User: The target is dynein light chain from Cryptococcus: MDLQGRSPSPEQQGVKFPRFGPDGQPLKAVIKNVDMSEEMQQKAVETVFESFDRYDQEKDMAMYVKKQFDRLYGTTWHCVVGKNFGSFVTHESKNFIYFYLGRVAILLWKTT

The starting nanobody, numbered sequentially along its chain, is: EVQLVESGGGLVQAGGSLRLSCAASGSTIAGHIVRWYRQAPGKQRELVASIIRFGFLAYVDSVKGRFTISRDNAENTLYLQMNSLKPEDTAVYYCWDSGGGSFDDGYWGQGTQVTVSS

A model of the two together, with the target as the first chain:
Amino acid sequence: MDLQGRSPSPEQQGVKFPRFGPDGQPLKAVIKNVDMSEEMQQKAVETVFESFDRYDQEKDMAMYVKKQFDRLYGTTWHCVVGKNFGSFVTHESKNFIYFYLGRVAILLWKTT
Amino acid sequence: EVQLVESGGGLVQAGGSLRLSCAASGSTIAGHIVRWYRQAPGKQRELVASIIRFGFLAYVDSVKGRFTISRDNAENTLYLQMNSLKPEDTAVYYCWDSGGGSFDDGYWGQGTQVTVSS
């Protein structure tokens, strides 16, 4: 990548985009509800951070995350990114995560 | 059209401080991704600090704890407070604004030189 499409390497991992809340404290994912392997959970959080680096609107962030998960894990994934929403969804077993980064909620799930 | 004008650069002794400003006109930067980049002679332009949507912040490791990015939405201005400056911080510093879309639609300032003498 130039500034936008940087490809990771061991050296570039030390320049990985560390993310902080508005208060300057590190952002950490807070899992609220999950039915997903730990590996996929880590990928979900990483993919959401990538979307935050690329887009400034929630709909585009959600689209990026959904498309990446379709590519990695098969269709059909759905994603919501935002604040102050309620949700209730039916999902395929082992393909659901609901988590927070700061006050931002991310819902990511798969259906047939 | 969006215009970005950096100011506040200059020559400073190691250990000193500078505050860079990036005044935006033609569009508000509130809610946009905004960033400071720098380019040292013979090197690629690198990200220094960023504010993204929701107010989240990012810094490159070499400036963490020394530099602070901030934005004043009322003045439509992005800032970079640089403390404990080192000779390796010598570079042209550029501000960047996403323009409210993808990175491909972003806007660059002209840059301001920062020179840190030992």

All structures and binding outcomes here are computed, and none is measured.

Describe how the I33V, F54G mutant binds compared with the starting design.

Model: It is predicted to bind far more weakly, with no reliable pose. In the starting binder, CDR1's Ile33 rests on target Tyr55 and Asp56, while CDR2's Phe54 lies against target Phe52, Glu58, Met61, Lys83 and Val104. Losing that ring is the likelier cause, though the mutations come together. The starting design remains the incumbent, the best so far.

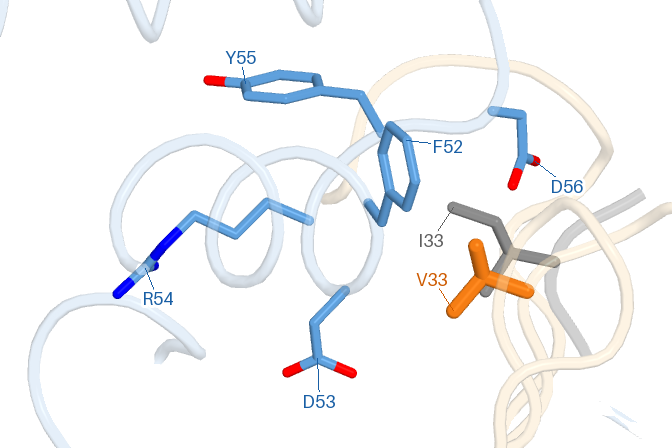
I33V beside target Tyr55 and Asp56, with the old side chain gray, the new one orange and target residues blue. The close-ups each come from a single predicted structure, whose polar contacts are dashed; the text goes by what most predictions agree on, which may be fewer bonds.

User: Were the binder to carry I52V, how would it fare?

Model: Likely better, and it becomes the incumbent. The smaller CDR2 side chain keeps its contact with target Phe52 and adds target Pro18. Binder Arg35 gains a salt bridge to target Asp53, and binder Leu57 a backbone hydrogen bond to target Arg19, although binder Arg45 leaves target Leu3. Removing one methyl group may let the surfaces settle differently.

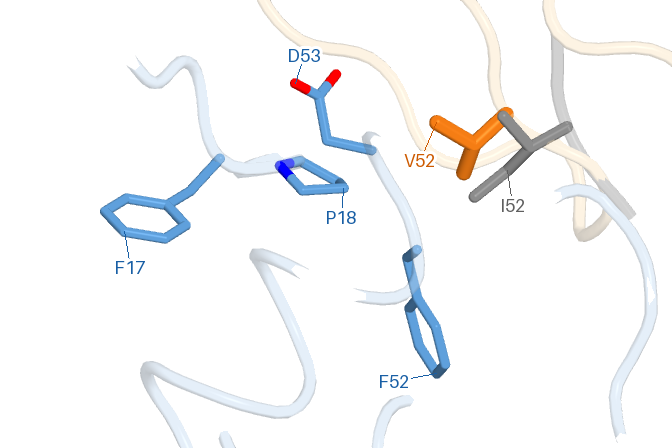
I52V with target Pro18 and Phe52.

User: True or false: G31N with D105Y strengthens binding.

Model: False; predicted binding is essentially unchanged, so the incumbent stays. In CDR1, Asn31 only grazes target Asp56, as glycine does. In CDR3, Asp105 has no stable partner, whereas tyrosine meets target Asp2, Arg6, Ser7 and Pro8. The binder's framework also gains contacts, but those that I52V adds disappear, perhaps cancelling any benefit.

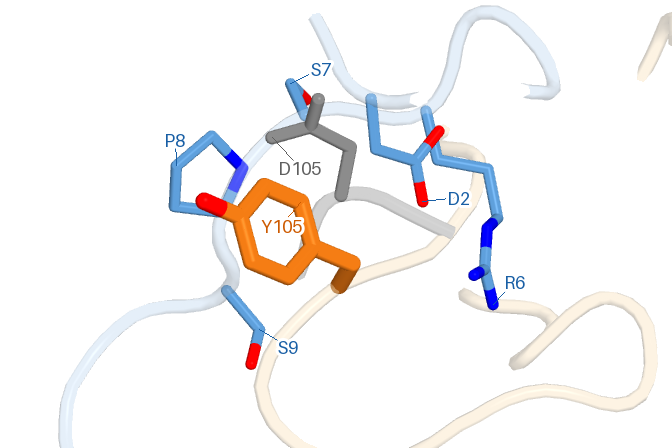
D105Y with target Asp2, Arg6, Ser7 and Pro8.

User: How does the V52L, F56T, D105N mutant compare?

Model: It is predicted to bind far more weakly, without a dependable pose. The incumbent's Phe56, in CDR2, nestles among target Pro18, Pro22, Leu27, Phe52, Leu101 and Val104. Small, polar threonine probably covers this hydrophobic patch poorly, but leucine also reshapes binder position 52, and neither is isolated from D105N.

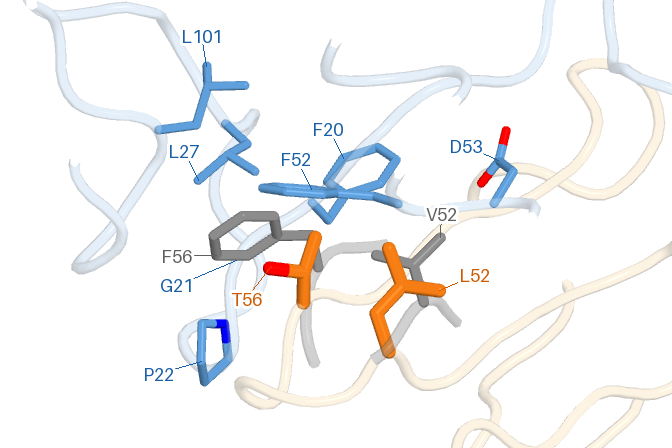
F56T and V52L with target Pro22, Leu27, Phe52 and Leu101.

User: How would the incumbent fare with R35M and F56W?

Model: Likely far worse; no convincing complex emerges. The binder's Arg35, in CDR1, touches target Pro10 and holds target Asp53 through both a salt bridge and a hydrogen bond to its backbone. Methionine cannot reproduce that polar pairing, and tryptophan may be too bulky for the Phe56 site. Either could be responsible.

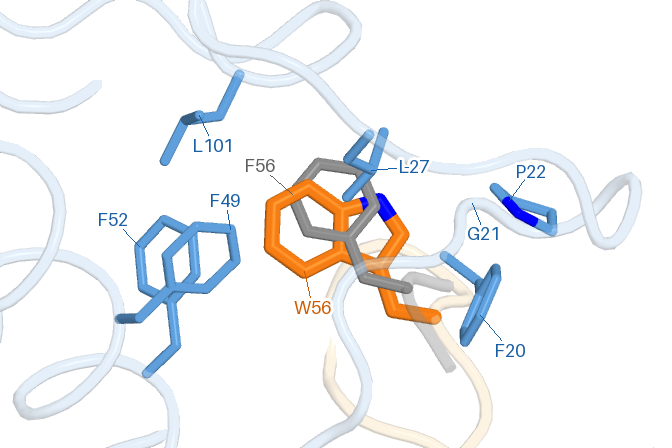
F56W with target Pro22, Leu27, Phe52 and Leu101.

User: True or false: G31L with R35P improves binding.

Model: False; predicted binding is much weaker, and the pose is unresolved. Binder Gly31 scarcely reaches target Asp56, so it has little contact to lose. Proline at 35 removes the arginine's bonds to target Asp53 and may distort the binder's strand, making it the stronger suspect.

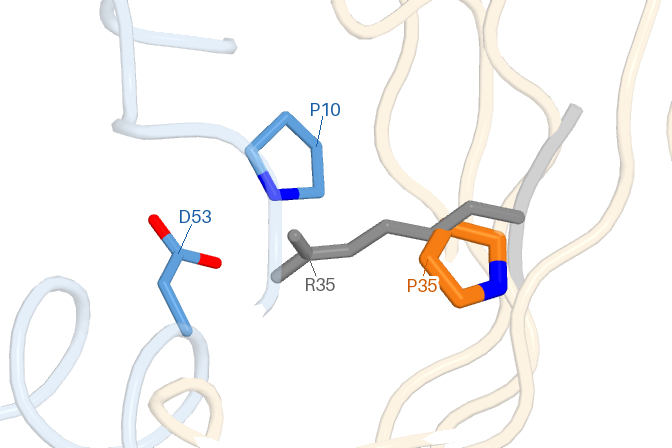
R35P with target Pro10 and Asp53.

User: Describe how the G55H, Y59E mutant binds.

Model: Far more weakly than the incumbent, by prediction, with no trustworthy pose. In CDR2, Gly55 skims the target's Phe20, Gly21 and Pro22 loop, and Tyr59 leans on target Phe20. Histidine may crowd the loop, while glutamate puts a charge where an aromatic ring meets another.

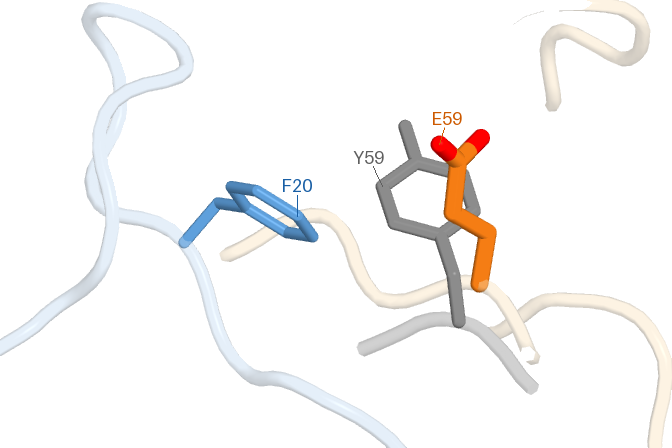
Y59E with target Phe20.

User: Were the binder to carry R35I and G55N, how would it do?

Model: Likely much worse, with no settled placement. Isoleucine cannot hydrogen-bond to target Asp53, and asparagine adds bulk beside the target's loop. Every Arg35 replacement so far fares badly, but each has a companion mutation, so the arginine's importance remains an inference.

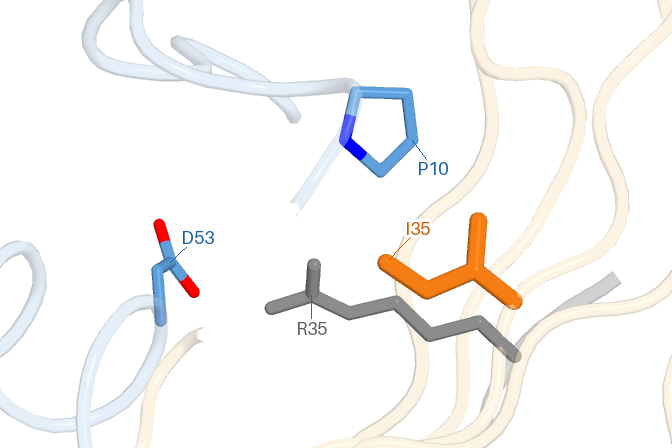
R35I with target Pro10 and Asp53.

User: True or false: L57I with D104Q tightens binding.

Model: False; computed binding is about level, and the incumbent stands. Binder Ile57 keeps the backbone hydrogen bond to target Phe20 but loses the one to Arg19. Bonding through the main chain may explain why a similar side chain is tolerated. In CDR3, Asp104 only brushes target Ser7, Pro8 and Ser9, and glutamine finds no lasting partner.

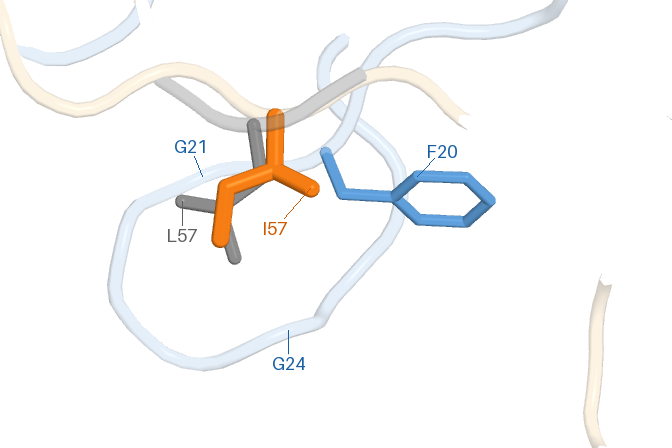
L57I with target Phe20 and Gly21.

User: How does G55M alone compare with the incumbent?

Model: It is predicted to bind far more weakly, yielding no reliable pose. Here one mutation accounts for the loss. Binder Gly55 has only glancing contact with target Phe20, Gly21 and Pro22, so methionine's long side chain may not fit there, or may disturb the CDR2 turn between Phe54 and Phe56.

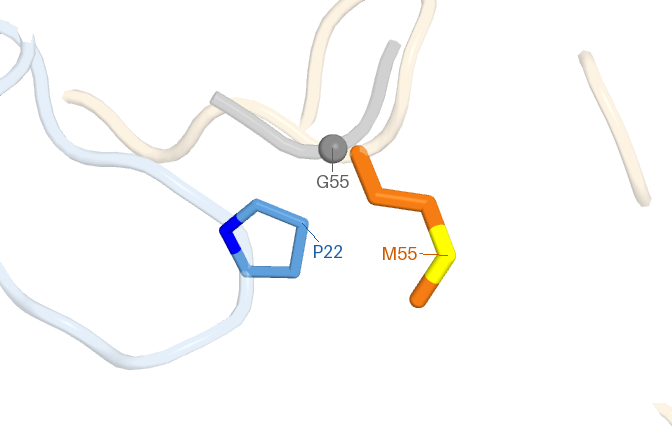
G55M with target Pro22.

User: What would V52Y, G55V and F56L do together?

Model: Likely much worse than the incumbent; the mutant cannot be placed with confidence. Tyrosine adds a large ring where valine fits against target Pro18 and Phe52, branched valine replaces the flexible glycine, and leucine offers the hydrophobic patch less surface than phenylalanine. Their effects cannot be separated.

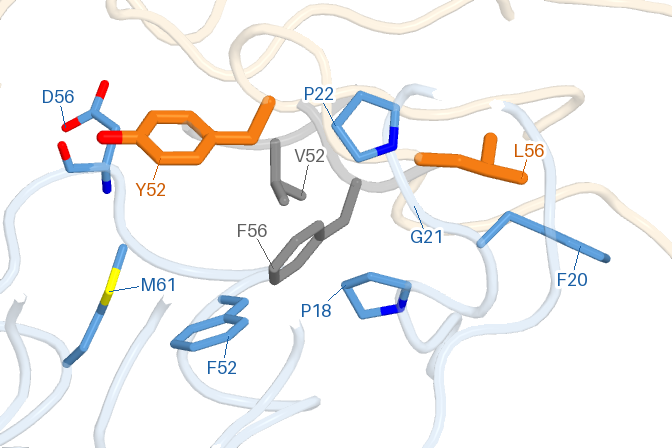
F56L and V52Y laid onto the incumbent's pose, with target Pro18, Pro22 and Phe52.

User: True or false: I33P with V52L strengthens binding.

Model: False; predicted binding drops sharply, and the pose shifts. Binder Ile33 lies against target Arg54, Tyr55 and Asp56, whereas proline merely grazes target Phe52. Binder Leu52 retains target Phe52 and trades Pro18 for Asp53, and the backbone bond to target Arg19 goes. Losing the isoleucine's packing plausibly contributes.

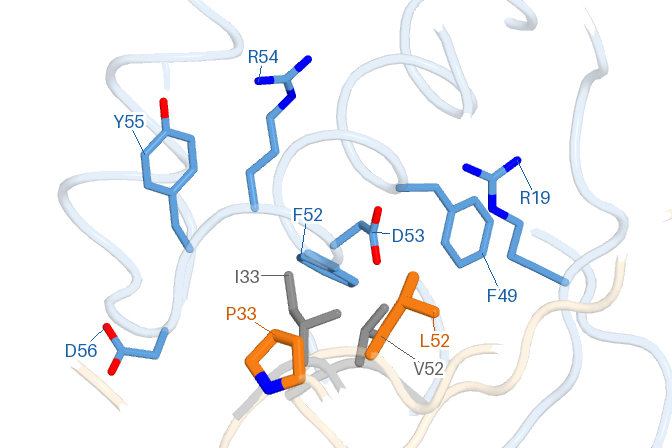
I33P and V52L with target Phe52, Asp53, Arg54, Tyr55 and Asp56.

User: Describe how the G31R, G55D mutant binds.

Model: It is predicted to bind more tightly and becomes the incumbent. Binder Asp55 now packs against target Pro22, while Arg31, like glycine, hardly touches target Asp56. Framework Tyr37 gains contact with target Ser7 and a hydrogen bond to the Pro8 backbone, though the contacts added by I52V vanish. Aspartate is short and often suits turns, which may distinguish it from methionine, but neither mutation can take sole credit.

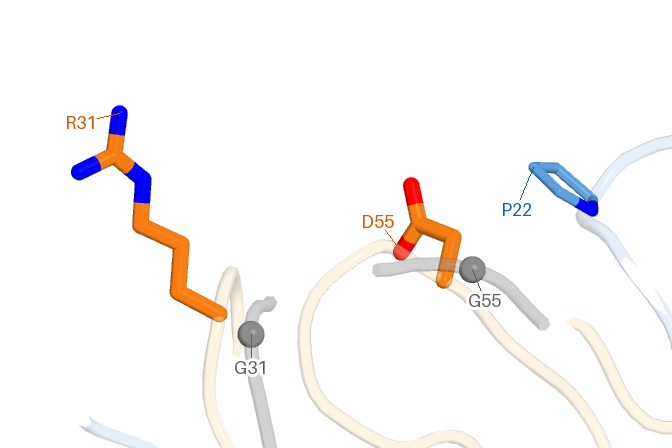
G55D and G31R, with target Pro22.

User: Were this incumbent to carry V52I, R53A and S102D, how would it fare?

Model: Likely better, so it takes over. In CDR2, Arg53 contacts target Asp56 and Met61 and forms a salt bridge with Glu58. Alanine gives up the bridge and Asp56 but keeps Met61, and adds packing and a backbone hydrogen bond with target Phe52. The restored Ile52 touches target Phe52 and Asp53. In CDR3, position 102 loses its faint contact with target Tyr55, and Ser98 its hydrogen bond to target Asp56. A closer backbone fit may outweigh these losses, though no mutation is isolated.

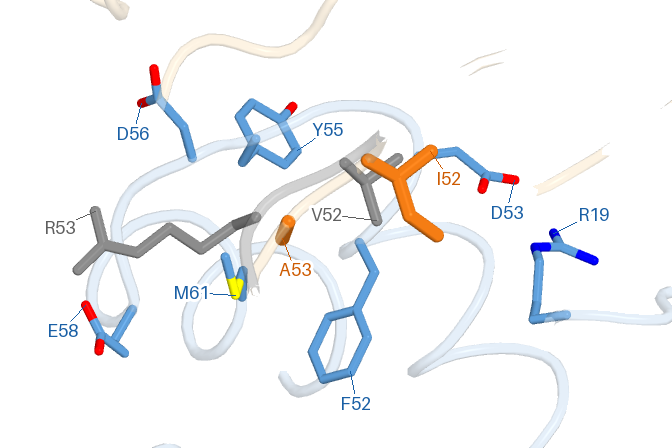
R53A and V52I with target Phe52, Asp53, Asp56, Glu58 and Met61.

User: True or false: R31H with F56L improves binding.

Model: False; predicted binding is weaker, so the incumbent holds. Binder position 31 stays on the fringe of target Asp56. Leu56 keeps target Leu27 and Phe52 but loses Pro22 and Val104, suggesting that it cannot span the patch as phenylalanine does.

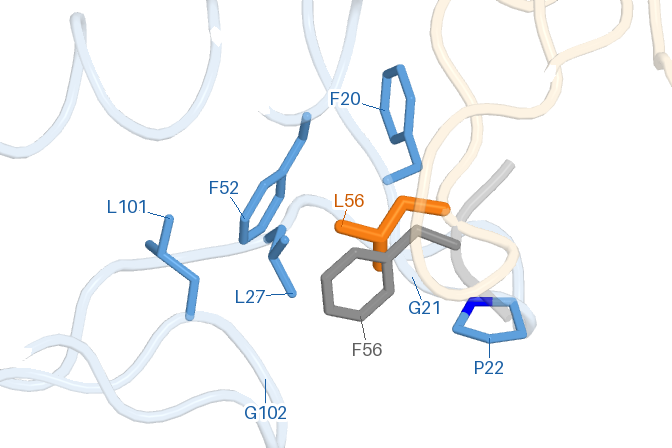
F56L with target Pro22, Leu27 and Phe52.

User: How does the F54L mutant compare?

Model: It is predicted to bind far more weakly. Leucine retains target Phe52 and Val104 but loses Glu58, Met61 and Lys83, and a new contact between binder Ile33 and target Asp53 does not compensate. Hydrophobicity alone seems insufficient; the site appears to need the ring's breadth.

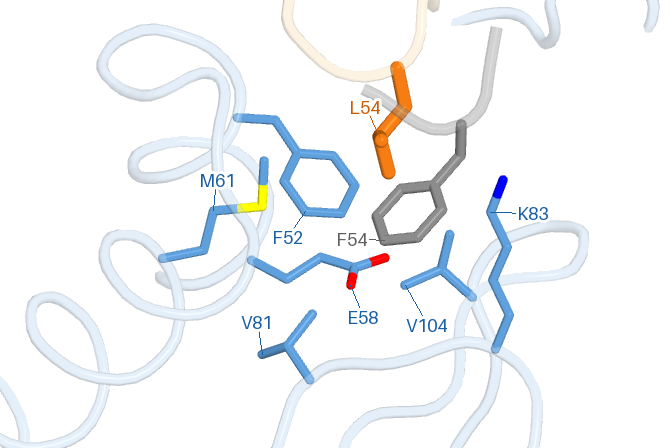
F54L with target Phe52, Glu58, Met61, Lys83 and Val104.

User: Which design is best overall, and what does this target want?

Model: The best is the incumbent carrying G31R, R53A, G55D and S102D, with position 52 back at isoleucine: EVQLVESGGGLVQAGGSLRLSCAASGSTIARHIVRWYRQAPGKQRELVASIIAFDFLAYVDSVKGRFTISRDNAENTLYLQMNSLKPEDTAVYYCWDSGGGDFDDGYWGQGTQVTVSS

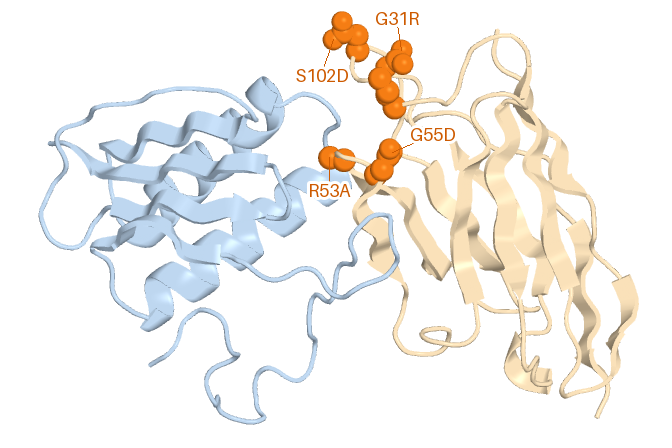
The final complex, with the target pale blue, the binder pale orange and side chains that differ from the start as orange spheres.

It is predicted to bind far better than the starting design, with moderate confidence in its interface.

The predictions favor a binder whose CDR2 gathers around target Phe52. Phenylalanine suits both 54, reaching Met61 and Val104, and 56, covering Pro22 and Leu27; the evidence is cleanest at 54. Between them, aspartate or glycine works at 55. Isoleucine or valine fits at 52, and alanine at 53 accompanies a backbone bond to target Phe52. The binder's Leu57 backbone, Tyr59 and framework Lys64 hold target Phe20, while Ile33 rests on target Tyr55 and Asp56, and Arg35 bonds to the backbone of target Asp53.

The predictions argue against shrinking either phenylalanine or putting methionine at 55. Replacing Ile33, Arg35 or Tyr59, or putting leucine or tyrosine at 52, also looks risky, though those changes appear only in combinations. Extra contacts with the target's N-terminal stretch do not by themselves ensure better predicted binding.